The target is the bacterial large ribosomal subunit protein uL22.

Target sequence: MISKAVSKYVRRTPRKVNHVLRTIRGKNVDYAFMLLKTLKQASKDDVSKTLKSAVSNAFEKGFTDSQRIFISQAYSTEGPILKRFKPRAMGRATRRLKRLSHITIILEEKIV

Starting minibinder: DEVLEMARRFFPLELYEAVARNRDRLEAYLREEMARRGVSRASDMPSDDMARVLQEMERMAREELANQ

Predicted starting complex, target first:
């Protein structure tokens, strides 16, 4: 492992995020960024941001050759459920359950 | 050899042998896509087009790997 980035409390479900993560898992980071640009899913933006953070962390450690950087792990885990509602006058109450996600991307250097 | 270079740059190690075995087919595909876009080098393709070409080449390589 040369770098790791985590985006916590992402306002996407883990399933939607994992769909995007599957597309880039195991790929070179330049290839992964190109793939993310072609996707229509809104989760791509959250994944792209996390990937950019992981690459930036790798650059800070001196791993600046992006051709040798691969996504070794890319997964989303279930975060807390955000329980929000605002009781209204006149007895209308709407409960909203919003499942959050944590996105983890781990980069490694390609050996040989 | 552009096909082998692209595989080394963008694909995981598990696909290298499959790319090499399927090299002629992958090269024919790559040259067709380059010709359709009027480019003489794969690196000259717009990134959206490169992503699509790489995805198809990866699919072809994984299909070859699965048929082993």
């Amino acid at each position: 492992m040369i770098s790791k980035a985590v985006s916590k409390y992402v306002r996407r479900t883990p399933r939607k995020v994992n769909h995007v993560l599957r597309t880039i898992r195991g790929k070179n980071v330049d290839y992964a960024f190109m793939l993310l640009k072609t996707l229509k899913q809104a989760s791509k933006d959250d994944v792209s941001k996390t990937l950019k953070s992981a690459v930036s962390n790798a650059f800070e450690k001196g791993f600046t050759d992006s051709q040798r950087i691969f996504i070794s792990q890319a997964y989303s885990t279930e975060g807390p459920i955000l329980k929000r509602f605002k009781p209204r006058a006149m007895g209308r109450a709407t409960r909203r359950l919003k499942r959050l996600s944590h996105i983890t991307i781990i980069l490694e250097e390609k050996i040989v | 050899d552009e096909v082998l270079e692209m595989a080394r740059r963008f694909f995981p190690l598990e696909l290298y042998e499959a790319v090499a075995r399927n090299r002629d087919r992958l090269e024919a595909y790559l040259r067709e896509e380059m010709a359709r876009r009027g480019v003489s080098r794969a690196s000259d393709m717009p990134s959206d087009d490169m992503a699509r070409v790489l995805q198809e080449m990866e699919r072809m390589a994984r299909e070859e790997l699965a048929n082993q």

Every structure and binding effect described here is a computational prediction, not a measurement.

## Step 1: S47E

The binder's S47, in helix 3, rests against target M34. Does S47E enhance binding over the starting design?

Prediction: No, binding is essentially unaltered, and the starting design remains the running best. The glutamate keeps the M34 contact and forms a salt bridge with target K37. An exposed charge pair may gain little, since water already accommodates both partners.

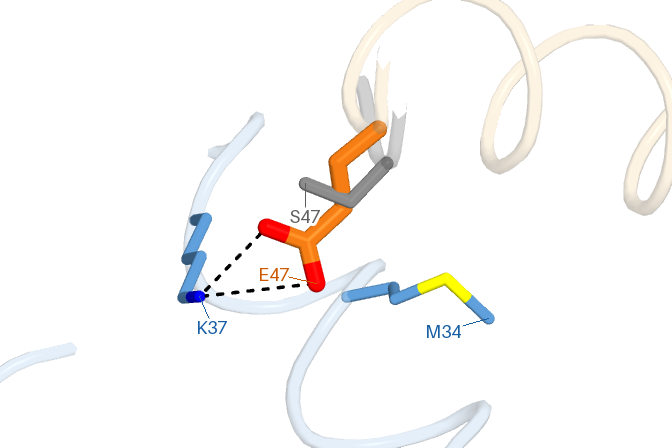
S47E beside target M34 and K37, with the old side chain gray, the new one orange and target residues blue. Dashes in these pictures mark polar contacts in a single prediction; a bond that most other predictions lack is treated as absent in the text.

## Step 2: L54M

Binder L54, in helix 3, lies against target Y31 and shares a backbone hydrogen bond with it. Is L54M expected to keep, gain or lose binding?

Prediction: Likely to lose binding, so leucine stays. The variant cannot be placed reliably on the target, leaving its contacts unknown. Branched leucine may fit the aromatic ring better than flexible methionine does.

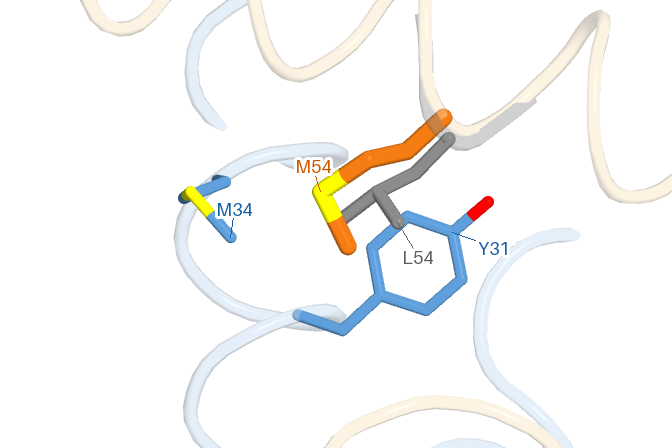
L54M with target Y31 and M34.

## Step 3: D48E

Binder D48, in helix 3, only grazes target K37 and T38. How does D48E stack up against the running best on binding?

Prediction: Ahead of it, and D48E is carried forward. The longer acid still only brushes those residues, while binder L13 gains a contact with target V112. A small shift of the binder could be responsible, but the local contacts do not explain the gain.

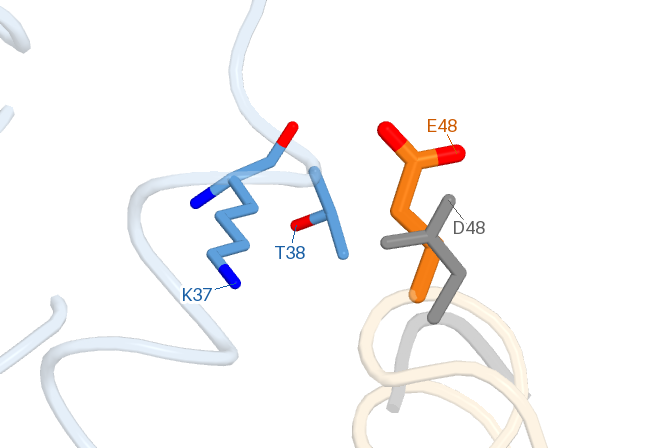
D48E with target K37 and T38.

## Step 4: S47P

Binder S47 now makes only glancing contact with target M34 and K37. Does S47P enhance binding?

Prediction: Yes, it enhances binding, and the running best becomes S47P/D48E. The proline settles against K37. Its ring restricts the backbone and is well tolerated near the start of a helix, so it may steady this end of helix 3.

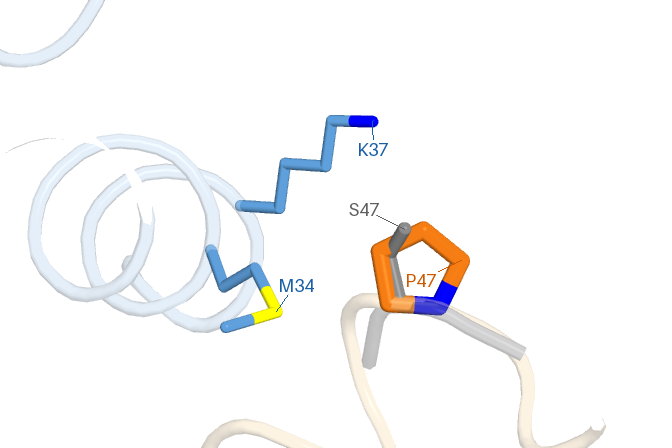
S47P with target M34 and K37.

## Step 5: P47L

Binder P47 sits against target K37. Should P47L keep, gain or lose binding?

Prediction: Likely to lose a great deal of binding, so proline stays. Leucine touches target M34 and K37, and binder L54 and E58 gain packing against target M34 and Y31, respectively. However, binder E48 leaves K37 and binder A51 leaves target L35. Trading proline for a larger, more mobile residue may seat helix 3 less favorably.

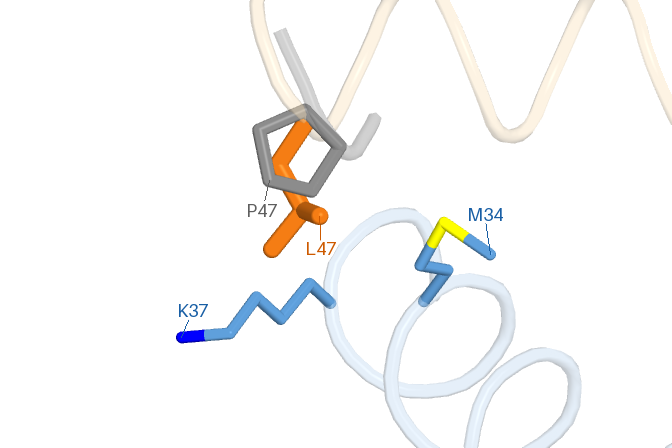
P47L with target M34 and K37.

## Step 6: L54E

Binder L54 presses against target Y31. How does L54E compare with the running best on binding?

Prediction: Far behind it, and the mutation is dropped. No dependable bound arrangement emerges. Burying a charge beside the ring is probably costly, and the earlier loss with methionine suggests that leucine's shape matters as well as its hydrophobicity.

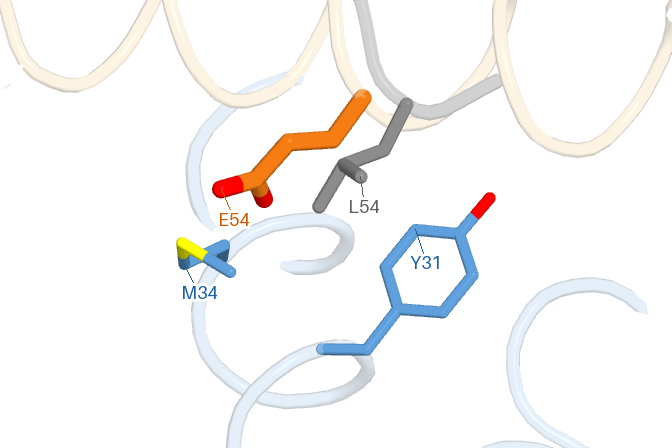
L54E laid onto the earlier design's pose, with target Y31 and M34.

## Step 7: F11Y

Binder F11, in the loop after helix 1, touches target Y31 and makes a backbone hydrogen bond to target K110. Does F11Y enhance binding?

Prediction: No, binding is about the same, and F11 stays. Tyrosine preserves both interactions, and binder L54 regains its backbone hydrogen bond to Y31. The ring common to both residues probably does the work, with little help from the hydroxyl.

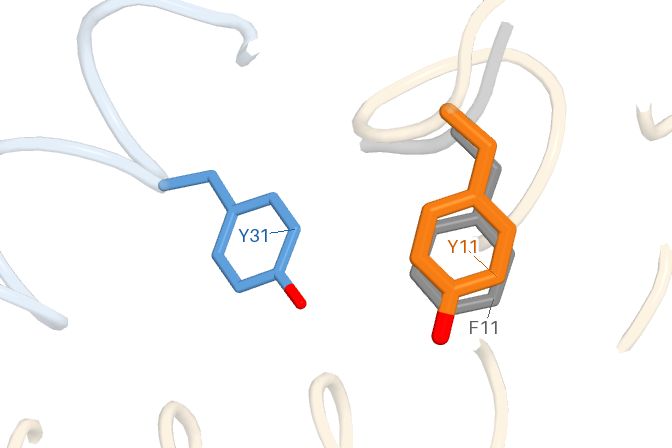
F11Y with target Y31.

## Step 8: Q55M

Binder Q55, in helix 3, contacts target L35 and has a backbone hydrogen bond to target Y31. Is Q55M expected to keep, gain or lose binding?

Prediction: Likely to keep it, leaving the running best unchanged. Methionine makes the same contacts. The two side chains have similar reach, which suggests that glutamine's amide is dispensable here.

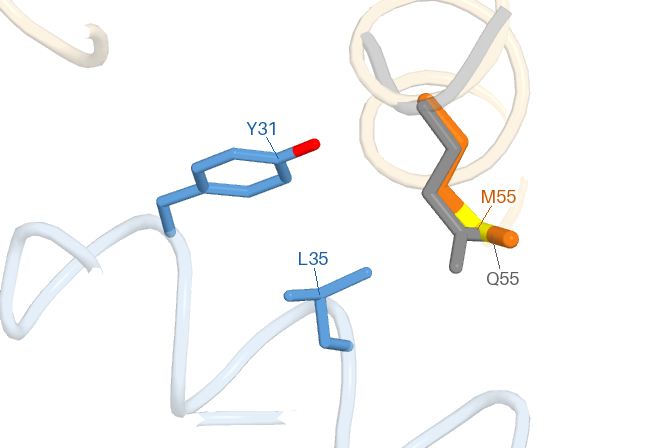
Q55M with target Y31 and L35.

## Step 9: E48W

Binder E48 leans on target K37. How does E48W stack up against the running best on binding?

Prediction: Far behind it, so glutamate stays. Tryptophan touches both K37 and target T38, but it puts a bulky, uncharged ring beside a positive lysine. This polar spot seems to suit an acid better, particularly the longer of the two.

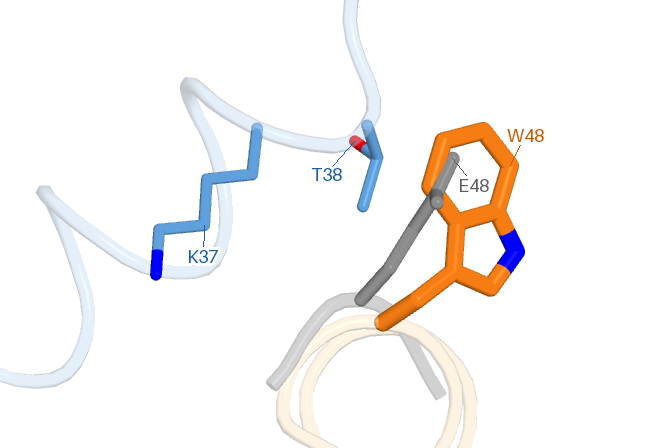
E48W with target K37 and T38.

## Step 10: R9E

Binder R9, in helix 1, lies along target Q67. Does R9E enhance binding?

Prediction: No, it reduces binding and is set aside. Glutamate still touches Q67, so lost contact is not an obvious cause. The reversed charge may instead be repelled by the nearby target D30.

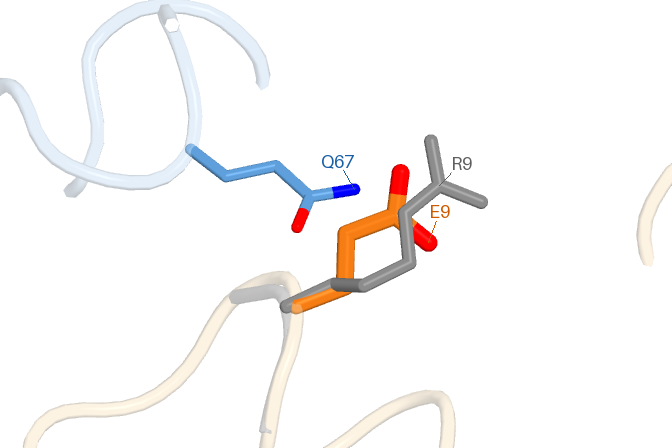
R9E with target Q67.

## Step 11: A51G

Binder A51, in helix 3, meets target M34 and L35. Should A51G keep, gain or lose binding?

Prediction: Likely to gain binding, making S47P/D48E/A51G the running best. Glycine only skims target Y31, M34, L35 and T38. However, binder L54 gains contact with M34 and a backbone hydrogen bond to Y31, and binder E58 now packs against Y31. Removing the methyl group may let the helix sit closer, outweighing glycine's usual cost to helix stability.

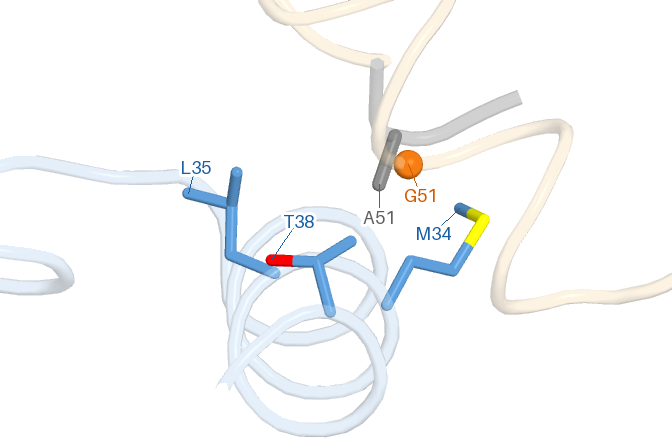
A51G with target M34, L35 and T38.

## Step 12: P47F

Binder P47 still rests on target K37. How does P47F compare with the running best on binding?

Prediction: Behind it, so proline stays. Phenylalanine spreads over target F33, M34 and K37, but binder L54 loses M34 and binder Q55 loses its backbone hydrogen bond to target Y31. The ring may prop the helix away from more valuable contacts.

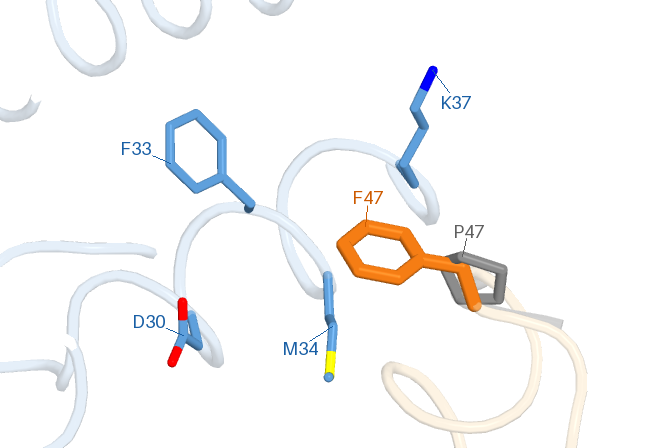
P47F with target D30, F33, M34 and K37.

## Step 13: R9Y

Binder R9 now forms a salt bridge with target D30 as well as touching target Q67. Does R9Y enhance binding?

Prediction: No, binding is essentially unaltered, and arginine stays. Tyrosine lies against D30 and Q67 and hydrogen bonds to D30 and target S66, while binder E58 loses its packing against target Y31. The new interactions may roughly offset those lost, including the salt bridge.

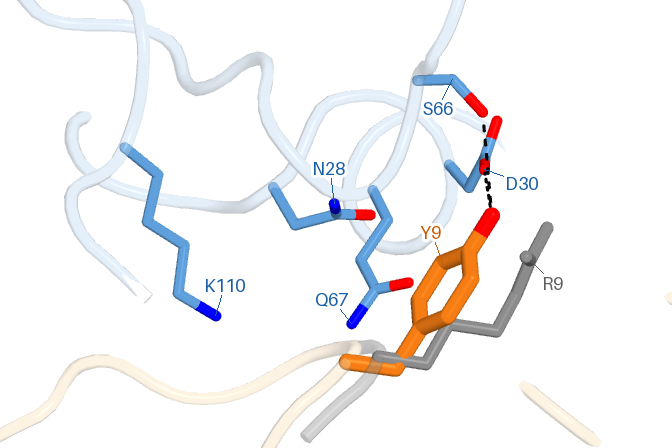
R9Y with target N28, D30, S66, Q67 and K110.

## Step 14: P47Y

Binder P47 has target K37 as its packing partner. Is P47Y expected to keep, gain or lose binding?

Prediction: Likely to lose binding, and the mutation is dropped. Tyrosine reaches target M34 and K37, while binder L54 parts from M34. As with leucine and phenylalanine, extra local contact apparently cannot replace proline's compact, rigid shape.

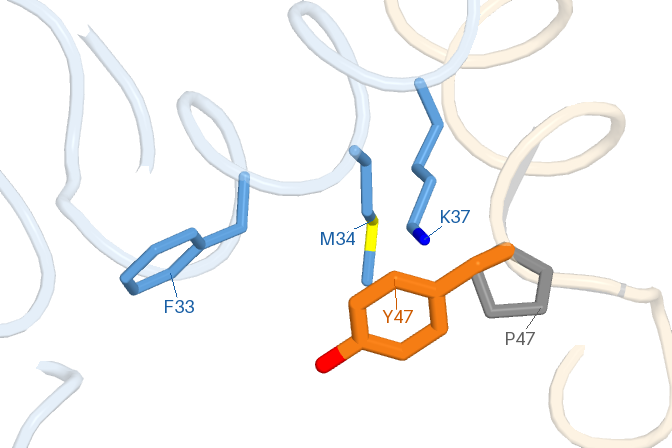
P47Y with target F33, M34 and K37.

## Step 15: E58I

Binder E58, in helix 3, forms a salt bridge with target K27 and a hydrogen bond to target Y31, and lies against both. How does E58I stack up against the running best on binding?

Prediction: Far behind it, so glutamate stays. The variant's placement is too uncertain to assign contacts. Isoleucine's side chain can make neither polar interaction, so the mutation probably removes an anchor.

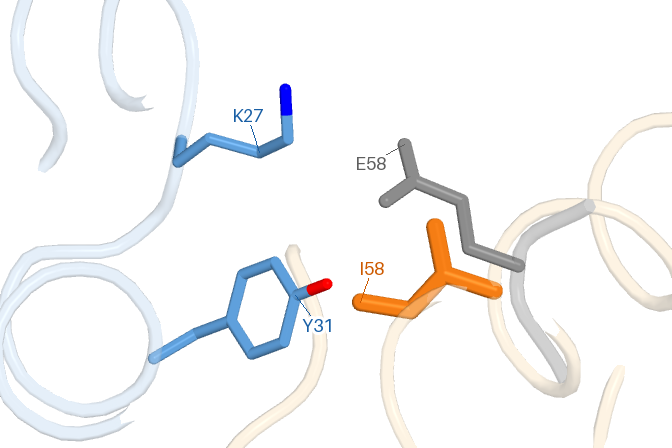
E58I with target K27 and Y31.

## Step 16: F10V

Binder F10, in helix 1, nestles against target Y31 and M34. Does F10V enhance binding?

Prediction: No, it reduces binding sharply and is not kept. Valine touches Y31 but no longer reaches M34. The short side chain probably leaves a gap in the hydrophobic center of the interface.

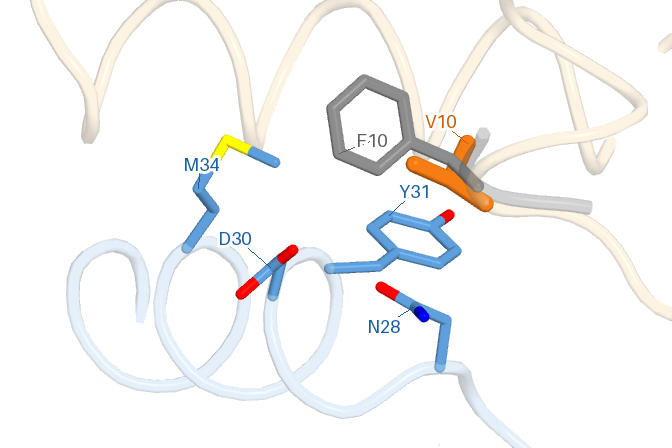
F10V with target N28, D30, Y31 and M34.

## Step 17: R52K

Binder R52, in helix 3, touches target T38 and hydrogen bonds to its backbone. Should R52K keep, gain or lose binding?

Prediction: Likely to keep it, and the running best stands. Lysine retains the positive charge and the T38 contact but loses the hydrogen bond, which suggests that this bond contributes little.

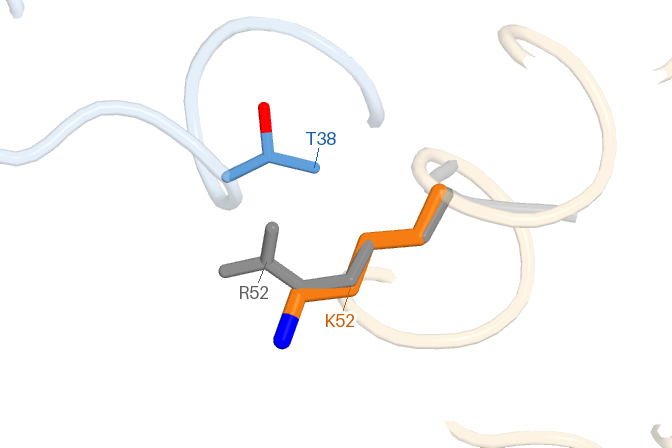
R52K with target T38.

## Step 18: F11L

The binder's loop residue F11 sits against target Y31, with a backbone hydrogen bond to target K110. How does F11L compare with the running best on binding?

Prediction: Behind it, so phenylalanine stays. Leucine still touches Y31, but both it and binder Y16 lack their bonds to K110. Binder L54 also loses target M34, and binder E58 stops packing against Y31. Since tyrosine is tolerated, an aromatic ring here may keep the surrounding contacts aligned.

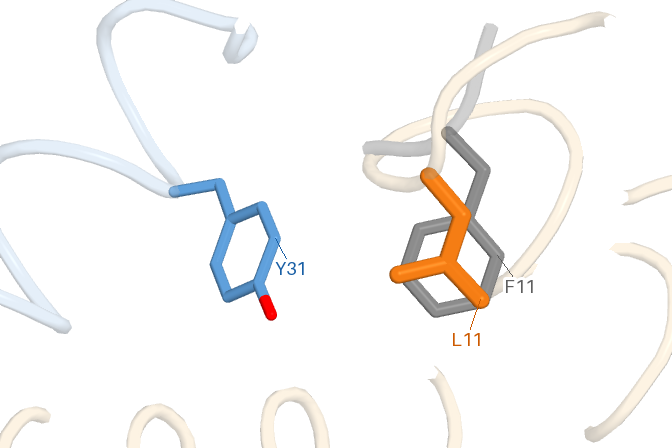
F11L with target Y31.

## Step 19: L13H

Binder L13, in helix 2, just brushes target I111. Does L13H enhance binding?

Prediction: No, binding is about the same, and leucine stays. Histidine makes no lasting contact with the target. This position seems peripheral, with little interaction to lose.

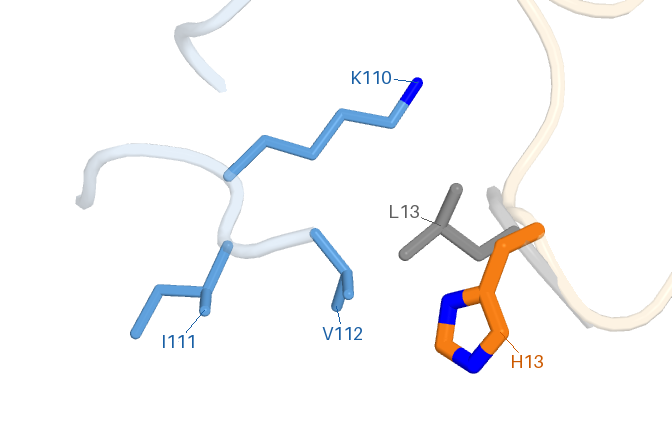
L13H with target K110, I111 and V112.

## What this target wants from a binder

The best design overall is S47P/D48E/A51G. It is predicted to bind far better than the starting design, and its interface is modelled with confidence.

Final sequence: DEVLEMARRFFPLELYEAVARNRDRLEAYLREEMARRGVSRASDMPPEDMGRVLQEMERMAREELANQ

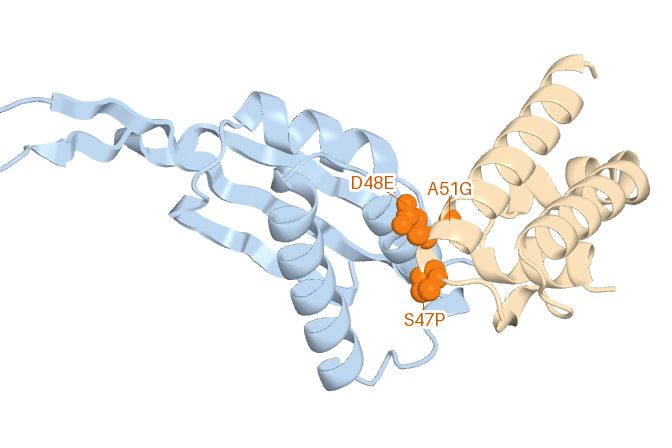
The final complex, with the target pale blue, the binder pale orange and the side chains that differ from the start as orange spheres.

The predictions favor a closely fitted hydrophobic cluster around target Y31 and M34. On the binder, that means phenylalanine at 10, an aromatic ring at 11 and leucine at 54, alongside the untested M50. Next to the cluster, they favor glutamate at binder position 58, linking target K27 and Y31. Hydrogen bonds from binder R8, F11 and Y16 also hold target K110 in the model.

Earlier in the binder's helix 3, the predictions favor proline at 47 and glutamate at 48, beside target K37, and glycine at 51, where less bulk appears to help neighboring residues engage. Binder position 9 does best with a hydrogen bond donor for target D30, either arginine or tyrosine. Positions 13, 52 and 55 each tolerate the one replacement tried.

The modelled losses argue against large hydrophobic residues at binder position 47, tryptophan at 48, an acid at 9, aliphatic replacements at 10 or 11, methionine or glutamate at 54, and a nonpolar residue at 58. A side chain that touches more of the target can still weaken predicted binding, so each mutation is best judged by its effect on the whole interface.